An arginine on a helix of the target, bacterial phosphoheptose isomerase, lies at the center of the site covered by this antibody Fv. Every structure and every effect on binding described here is computed, not measured.

Target sequence: MPPSFQAQLDASLSVLGALGHQAAQIEAIAARIRDTVLSGHMLLTCGNGGSATDAQHLAEELIGRYRGNRRALPAVALTADSAALTCIANDFGYEAVFARQVEGLGRPGDLLVCFSTSGNSPNIIAALRAARARGVGSIALLGKDGGAARTLADLALVVPATDTARIQEAHLQVLHYICEVVEVAMV

Starting design: VH: QVQLVQSGAEVKKPGSSVKVSCKASGYTSRYDEQHWVRQAPGQGLEWMGIIFLINGKAYYNQRFKGRVTITADESTSTAYMELSSLRSEDTAVYYCARDDFFIGVMAYWGQGTLVTVSS VL: DIVMTQTPLSLSVTPGQPASISCRSSQSLPENNGNSNRHWYLQKPGQSPQLLIYKQSNKFSGVPDRFSGSGSGTDFTLKISRVEAEDVGVYYCMQDDRYSITFGQGTKLEIK

Numbering is sequential along each chain. The arginine, target Arg129, initially forms a salt bridge with heavy-chain Asp99 and hydrogen bonds with the backbones of heavy-chain Tyr31, Asp100 and Phe101. Each variant is compared with the parent sequence, the best design so far.

Heavy-chain p.Asp100Glu, in CDR-H3, leaves predicted binding essentially unchanged and is not kept. Both residues reach target Arg129 through the backbone, so side-chain length probably matters little.

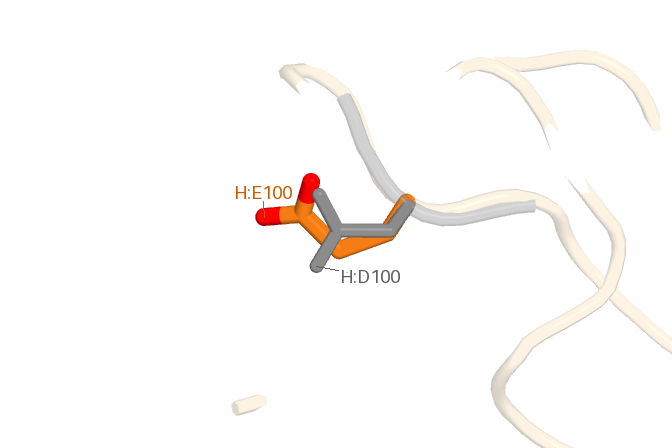
Heavy-chain p.Asp100Glu, old side chain gray and new orange; target residues, blue elsewhere, are too distant to be drawn. Only one of the repeated predictions is pictured each time, with dashes for its possible hydrogen bonds; a bond that most other predictions lack is treated as absent in the text.

Heavy-chain p.Asp32Ala, in CDR-H1, ranks about the same, and the parent sequence stays. Either residue only grazes target Arg129, suggesting that this carboxylate contributes little.

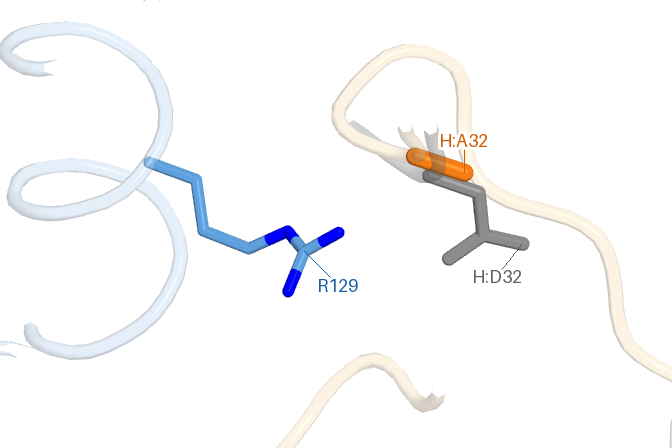
Heavy-chain p.Asp32Ala beside target Arg129.

Light-chain p.Asn32Arg ranks better and becomes the parent sequence. This CDR-L1 position trades hydrogen bonds with target Gln25, Ala153 and Ala156 for a salt bridge with target Asp154. Neighboring light-chain Asn33 picks up bonds to target Gln25 and the Arg150 and Ala153 backbones, so the gain may owe as much to loop adjustment as to charge.

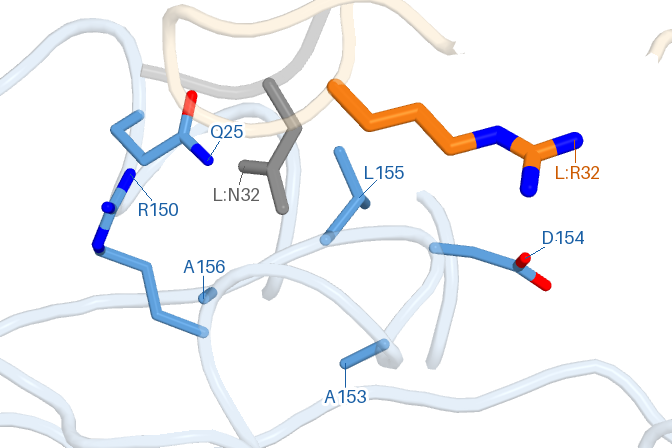
Light-chain p.Asn32Arg with target Gln25, Ala153, Asp154 and Ala156.

Heavy-chain p.Ser29Asn + p.Arg30Asn + p.Ile54Gln with light-chain p.Lys55Arg underperforms in silico. Target Glu103 loses both its salt bridge with heavy-chain Arg30 and its packing against heavy-chain Ile54. These losses are the likely cost, since the other two positions keep their contacts.

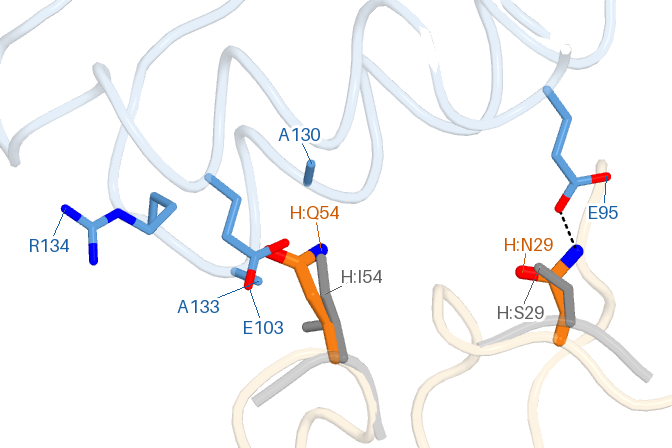
Heavy-chain p.Ser29Asn + p.Ile54Gln with target Glu95, Glu103, Ala130 and Ala133.

Heavy-chain p.Tyr31Asn with light-chain p.Asn35Asp + p.Arg98Tyr ranks far worse. In the parent sequence, heavy-chain Tyr31 covers target Ala96, Ala99, Ala126 and Ala130 and hydrogen-bonds to Glu103, while both light-chain positions are peripheral. A short, polar asparagine probably suits that nonpolar patch poorly, but the variant cannot be placed reliably on the target.

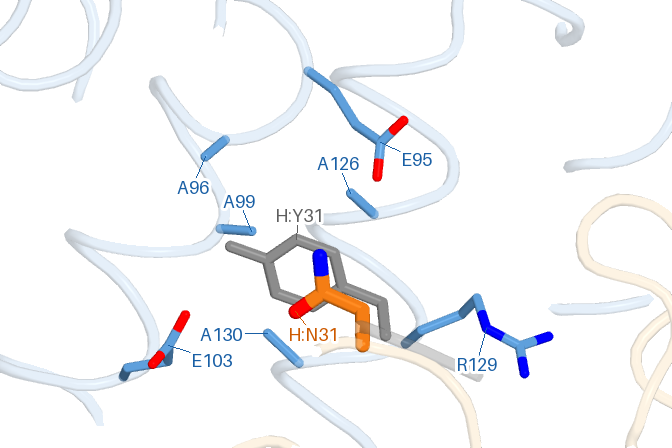
Heavy-chain p.Tyr31Asn, overlaid on the parent pose, with target Ala99, Glu103, Ala126 and Arg129.

With heavy-chain p.Phe52Asp + p.Phe102Pro and light-chain p.Arg98Leu, predicted binding is greatly reduced. The aspartate pairs with target Arg129 but gives up aromatic packing against Arg132 and Ala133. The proline keeps target Ile125, loses Ala148 and may distort CDR-H3. Although the leucine rests against target Arg132, heavy-chain Glu33 loses its salt bridge there.

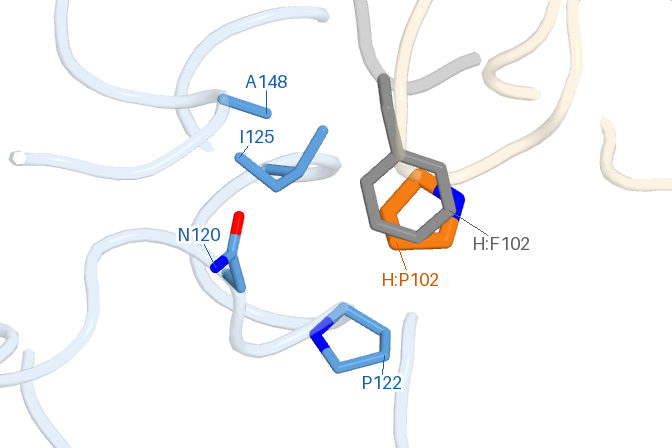
Heavy-chain p.Phe102Pro with target Asn120, Pro122, Ile125 and Ala148.

Heavy-chain p.Asp32Gln + p.Phe52Arg + p.Gly104Asn with light-chain p.Asn35Val outperforms in silico, and all four mutations are carried forward. The new asparagine fills space beside target Arg129 and Leu152 and hydrogen-bonds to Arg132, while the valine settles against target Arg150 and Thr151. The glutamine stays peripheral, and the arginine retains only target Ala133. Added packing may explain the gain, though no mutation is isolated.

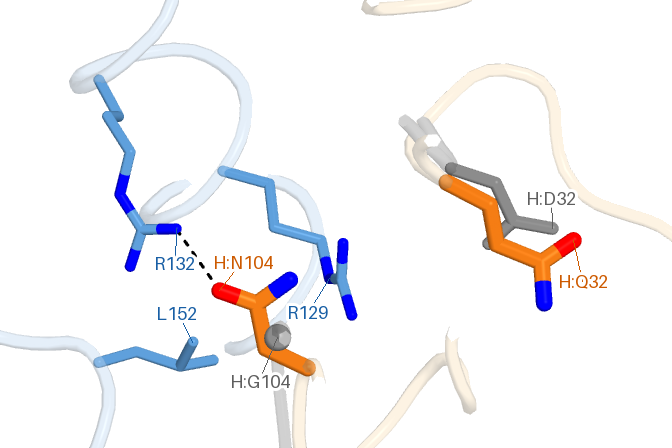
Heavy-chain p.Asp32Gln + p.Gly104Asn with target Arg129, Arg132 and Leu152.

The light-chain reversion p.Arg32Asn ranks about level and is not adopted. By now the arginine only brushes target Ala153 and Asp154, so there is no salt bridge to lose. The asparagine instead bonds to the backbone of target Thr151, without evident benefit.

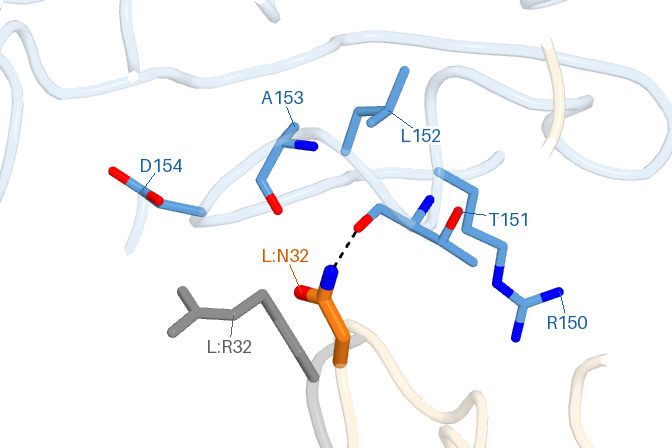
Light-chain p.Arg32Asn with target Thr151, Ala153 and Asp154.

Heavy-chain p.Ile54Tyr + p.Asp100Arg with light-chain p.Lys55Gln + p.Tyr99Arg is expected to hurt badly. In the parent sequence, the isoleucine fits against target Glu103, Ala130 and Ala133, and the lysine bonds to target Thr151. New positive charges near target Arg129 and Arg132 could be repelled, but no dependable model of the complex emerges, so the cause remains uncertain.

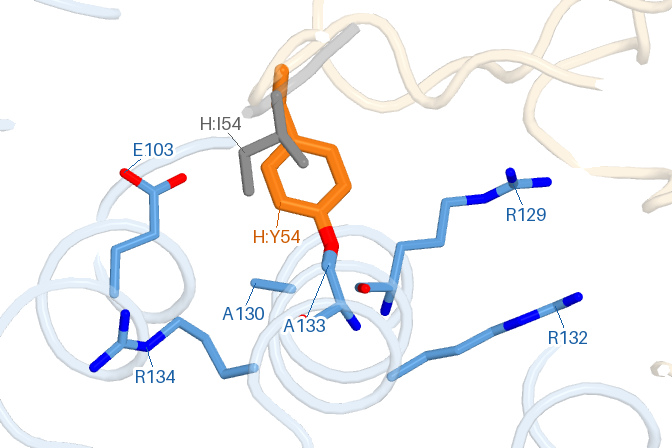
Heavy-chain p.Ile54Tyr with target Glu103, Ala130 and Ala133.

Light-chain p.Arg32Pro is expected neither to help nor to hurt, and the arginine stays. Proline makes no lasting target contact, which suggests that this position carries little of the current interface.

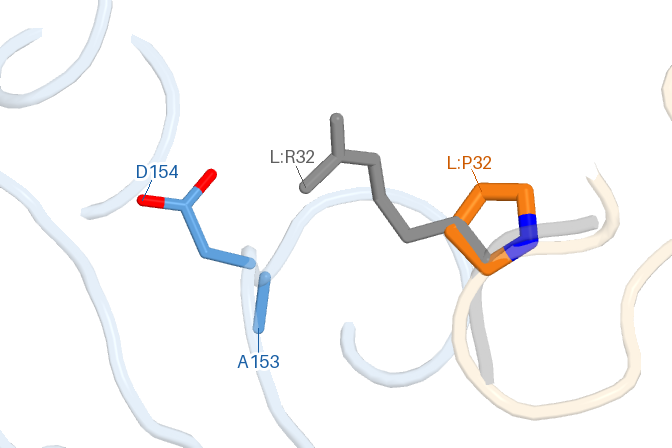
Light-chain p.Arg32Pro near target Ala153 and Asp154.

Heavy-chain p.Arg52Phe + p.Ile103Thr + p.Asn104Ala improves predicted binding and becomes the parent sequence. The restored CDR-H2 phenylalanine lies against both target Arg132 and Ala133, plausibly a better match than a positive charge beside an arginine. The threonine and alanine only skim target Arg129 and Leu152, and light-chain Lys55 gains a bond to the target Thr151 backbone. The individual contributions cannot be separated.

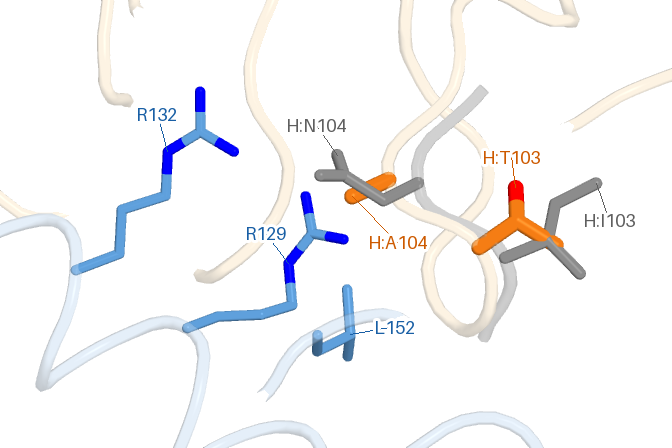
Heavy-chain p.Ile103Thr + p.Asn104Ala with target Arg129, Arg132 and Leu152.

Heavy-chain p.Tyr31Ala + p.Phe101Asp with light-chain p.Tyr99Val ranks far worse. Both heavy-chain rings flank target Arg129 in the parent sequence, the phenylalanine also covering target Pro122, Ile125 and Ala126, whereas the light-chain tyrosine hardly reaches the target. The variant has no trustworthy placement, but losing so much nonpolar surface is a likely explanation.

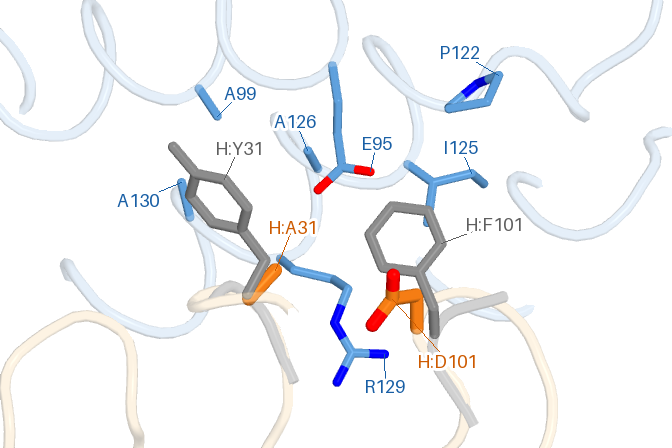
Heavy-chain p.Tyr31Ala + p.Phe101Asp, overlaid on the parent pose, with target Pro122, Ile125, Ala126 and Arg129.

On its own, heavy-chain p.Ala104Leu reduces predicted binding. Leucine adds packing against target Arg129 and Leu152, yet light-chain Lys55 loses its hydrogen bonds to target Thr151. The bulky side chain may displace the adjacent interface, so extra contact is not necessarily a gain.

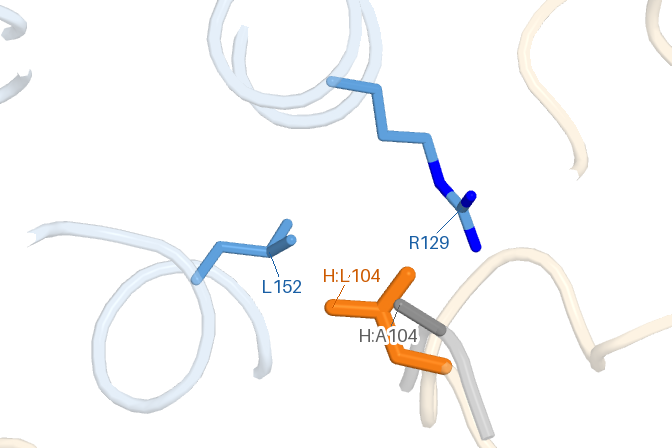
Heavy-chain p.Ala104Leu with target Arg129 and Leu152.

Heavy-chain p.Gln32Tyr + p.Glu33Tyr + p.Phe101Tyr with light-chain p.Asn33Tyr underperforms in silico by a wide margin. Light-chain Tyr33 finds new packing and a bond to target Gln22 but forfeits the asparagine's bonds to the backbones of target Arg150, Ala153 and Ala156. Heavy-chain Tyr101 bonds to target Glu95 while losing Pro122 and Ala126. These losses apparently outweigh the new contacts of heavy-chain Tyr33 with target Arg129 and Arg132.

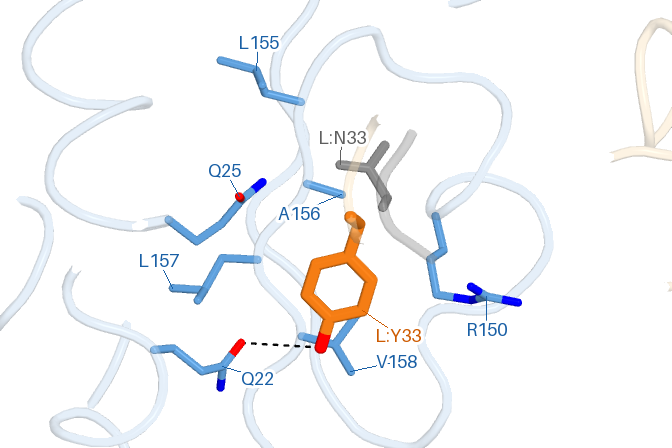
Light-chain p.Asn33Tyr with target Gln22, Gln25, Arg150 and Ala156.

Heavy-chain p.Ser29Tyr + p.Tyr31Arg + p.Thr103Lys with light-chain p.Lys55Tyr sharply reduces predicted binding. Heavy-chain Arg31 forms a salt bridge with target Glu103 but loses target Ala96, Ala130 and the backbone bond to Arg129, and the new lysine finds no stable partner. The two new tyrosines lean on target Glu95 and Thr151 without the former hydrogen bonds. The added charge pair seems insufficient to compensate.

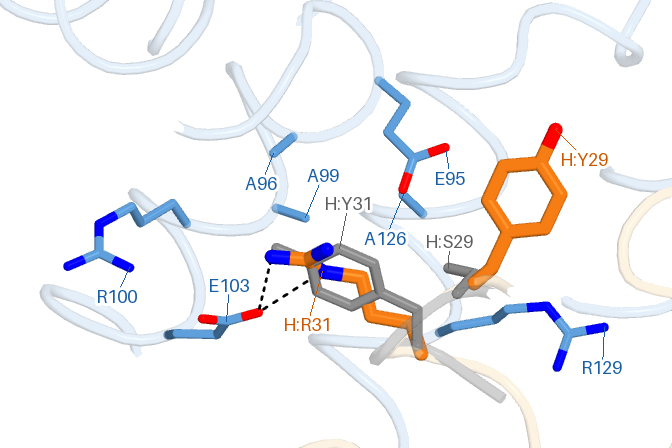
Heavy-chain p.Ser29Tyr + p.Tyr31Arg with target Glu95, Ala99, Glu103 and Arg129.

Heavy-chain p.Ala104Ser with light-chain p.Arg32Glu + p.Tyr99Val ranks worse. All three positions are marginal before and after, so direct contacts explain little. Repulsion may contribute, since the glutamate lies near target Asp154 and light-chain Arg98 now approaches target Arg132.

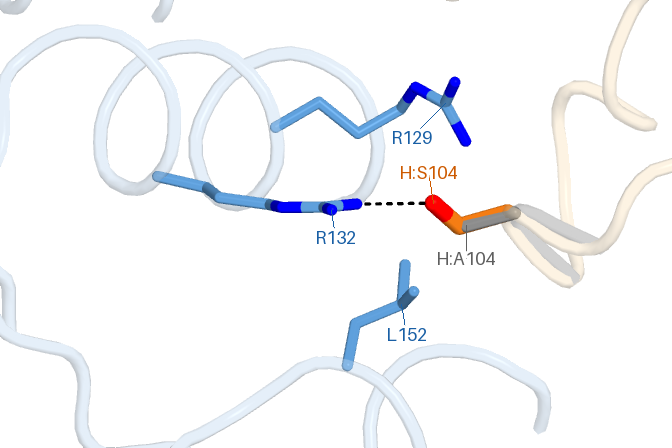
Heavy-chain p.Ala104Ser with target Arg129, Arg132 and Leu152.

Heavy-chain p.Tyr31Leu + p.Thr103Val with light-chain p.Asn33Lys is expected to hurt severely. The leucine keeps target Ala126, Arg129 and Ala130 but no longer reaches Ala96, Ala99 or Glu103, and the valine has no persistent contact. The lysine abandons the asparagine's entire hydrogen-bond network. The loss of either the ring or that network could account for the drop.

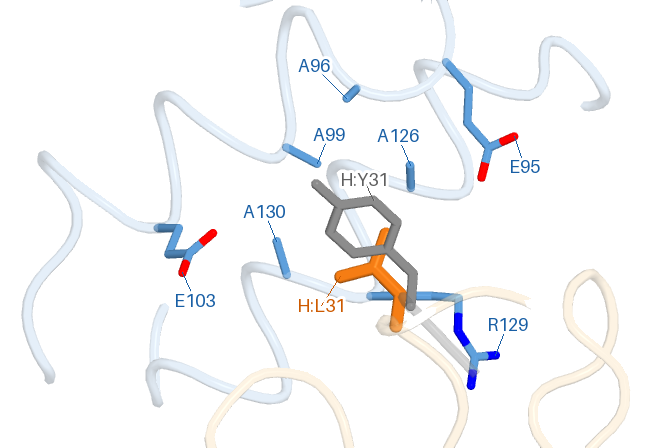
Heavy-chain p.Tyr31Leu with target Ala99, Glu103, Ala126, Arg129 and Ala130.

The best design overall carries heavy-chain p.Asp32Gln + p.Ile103Thr + p.Gly104Ala and light-chain p.Asn32Arg + p.Asn35Val. It ranks far better than the start, and its interface is predicted with confidence.

Final design: VH: QVQLVQSGAEVKKPGSSVKVSCKASGYTSRYQEQHWVRQAPGQGLEWMGIIFLINGKAYYNQRFKGRVTITADESTSTAYMELSSLRSEDTAVYYCARDDFFTAVMAYWGQGTLVTVSS VL: DIVMTQTPLSLSVTPGQPASISCRSSQSLPERNGVSNRHWYLQKPGQSPQLLIYKQSNKFSGVPDRFSGSGSGTDFTLKISRVEAEDVGVYYCMQDDRYSITFGQGTKLEIK

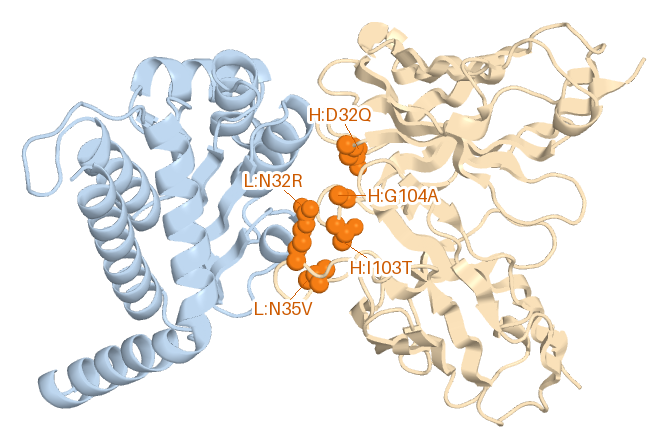
The final complex, with the target pale blue, the binder pale orange and side chains that differ from the start as orange spheres.

The predictions favor a binder that surrounds target Arg129 with an acid at heavy-chain position 99, backbone hydrogen bonds, and the rings of heavy-chain Tyr31 and Phe101. Heavy-chain Phe52, Ile54 and Phe102 extend the nonpolar cover, while heavy-chain Ser29 and Arg30 offer a hydrogen bond and a positive charge to target Glu95 and Glu103. On the light chain, the preferred arrangement has Asn33 bonding to the target backbone, with Val35 and Lys55 against target Thr151. Most of these preferences are inferred from combined mutations. Position 32 of either chain is comparatively tolerant, and alanine ranks above leucine at heavy-chain position 104. The predictions argue against removing the central rings, trading hydrogen bonds for bulk and, more tentatively, adding positive charge near target Arg129 and Arg132.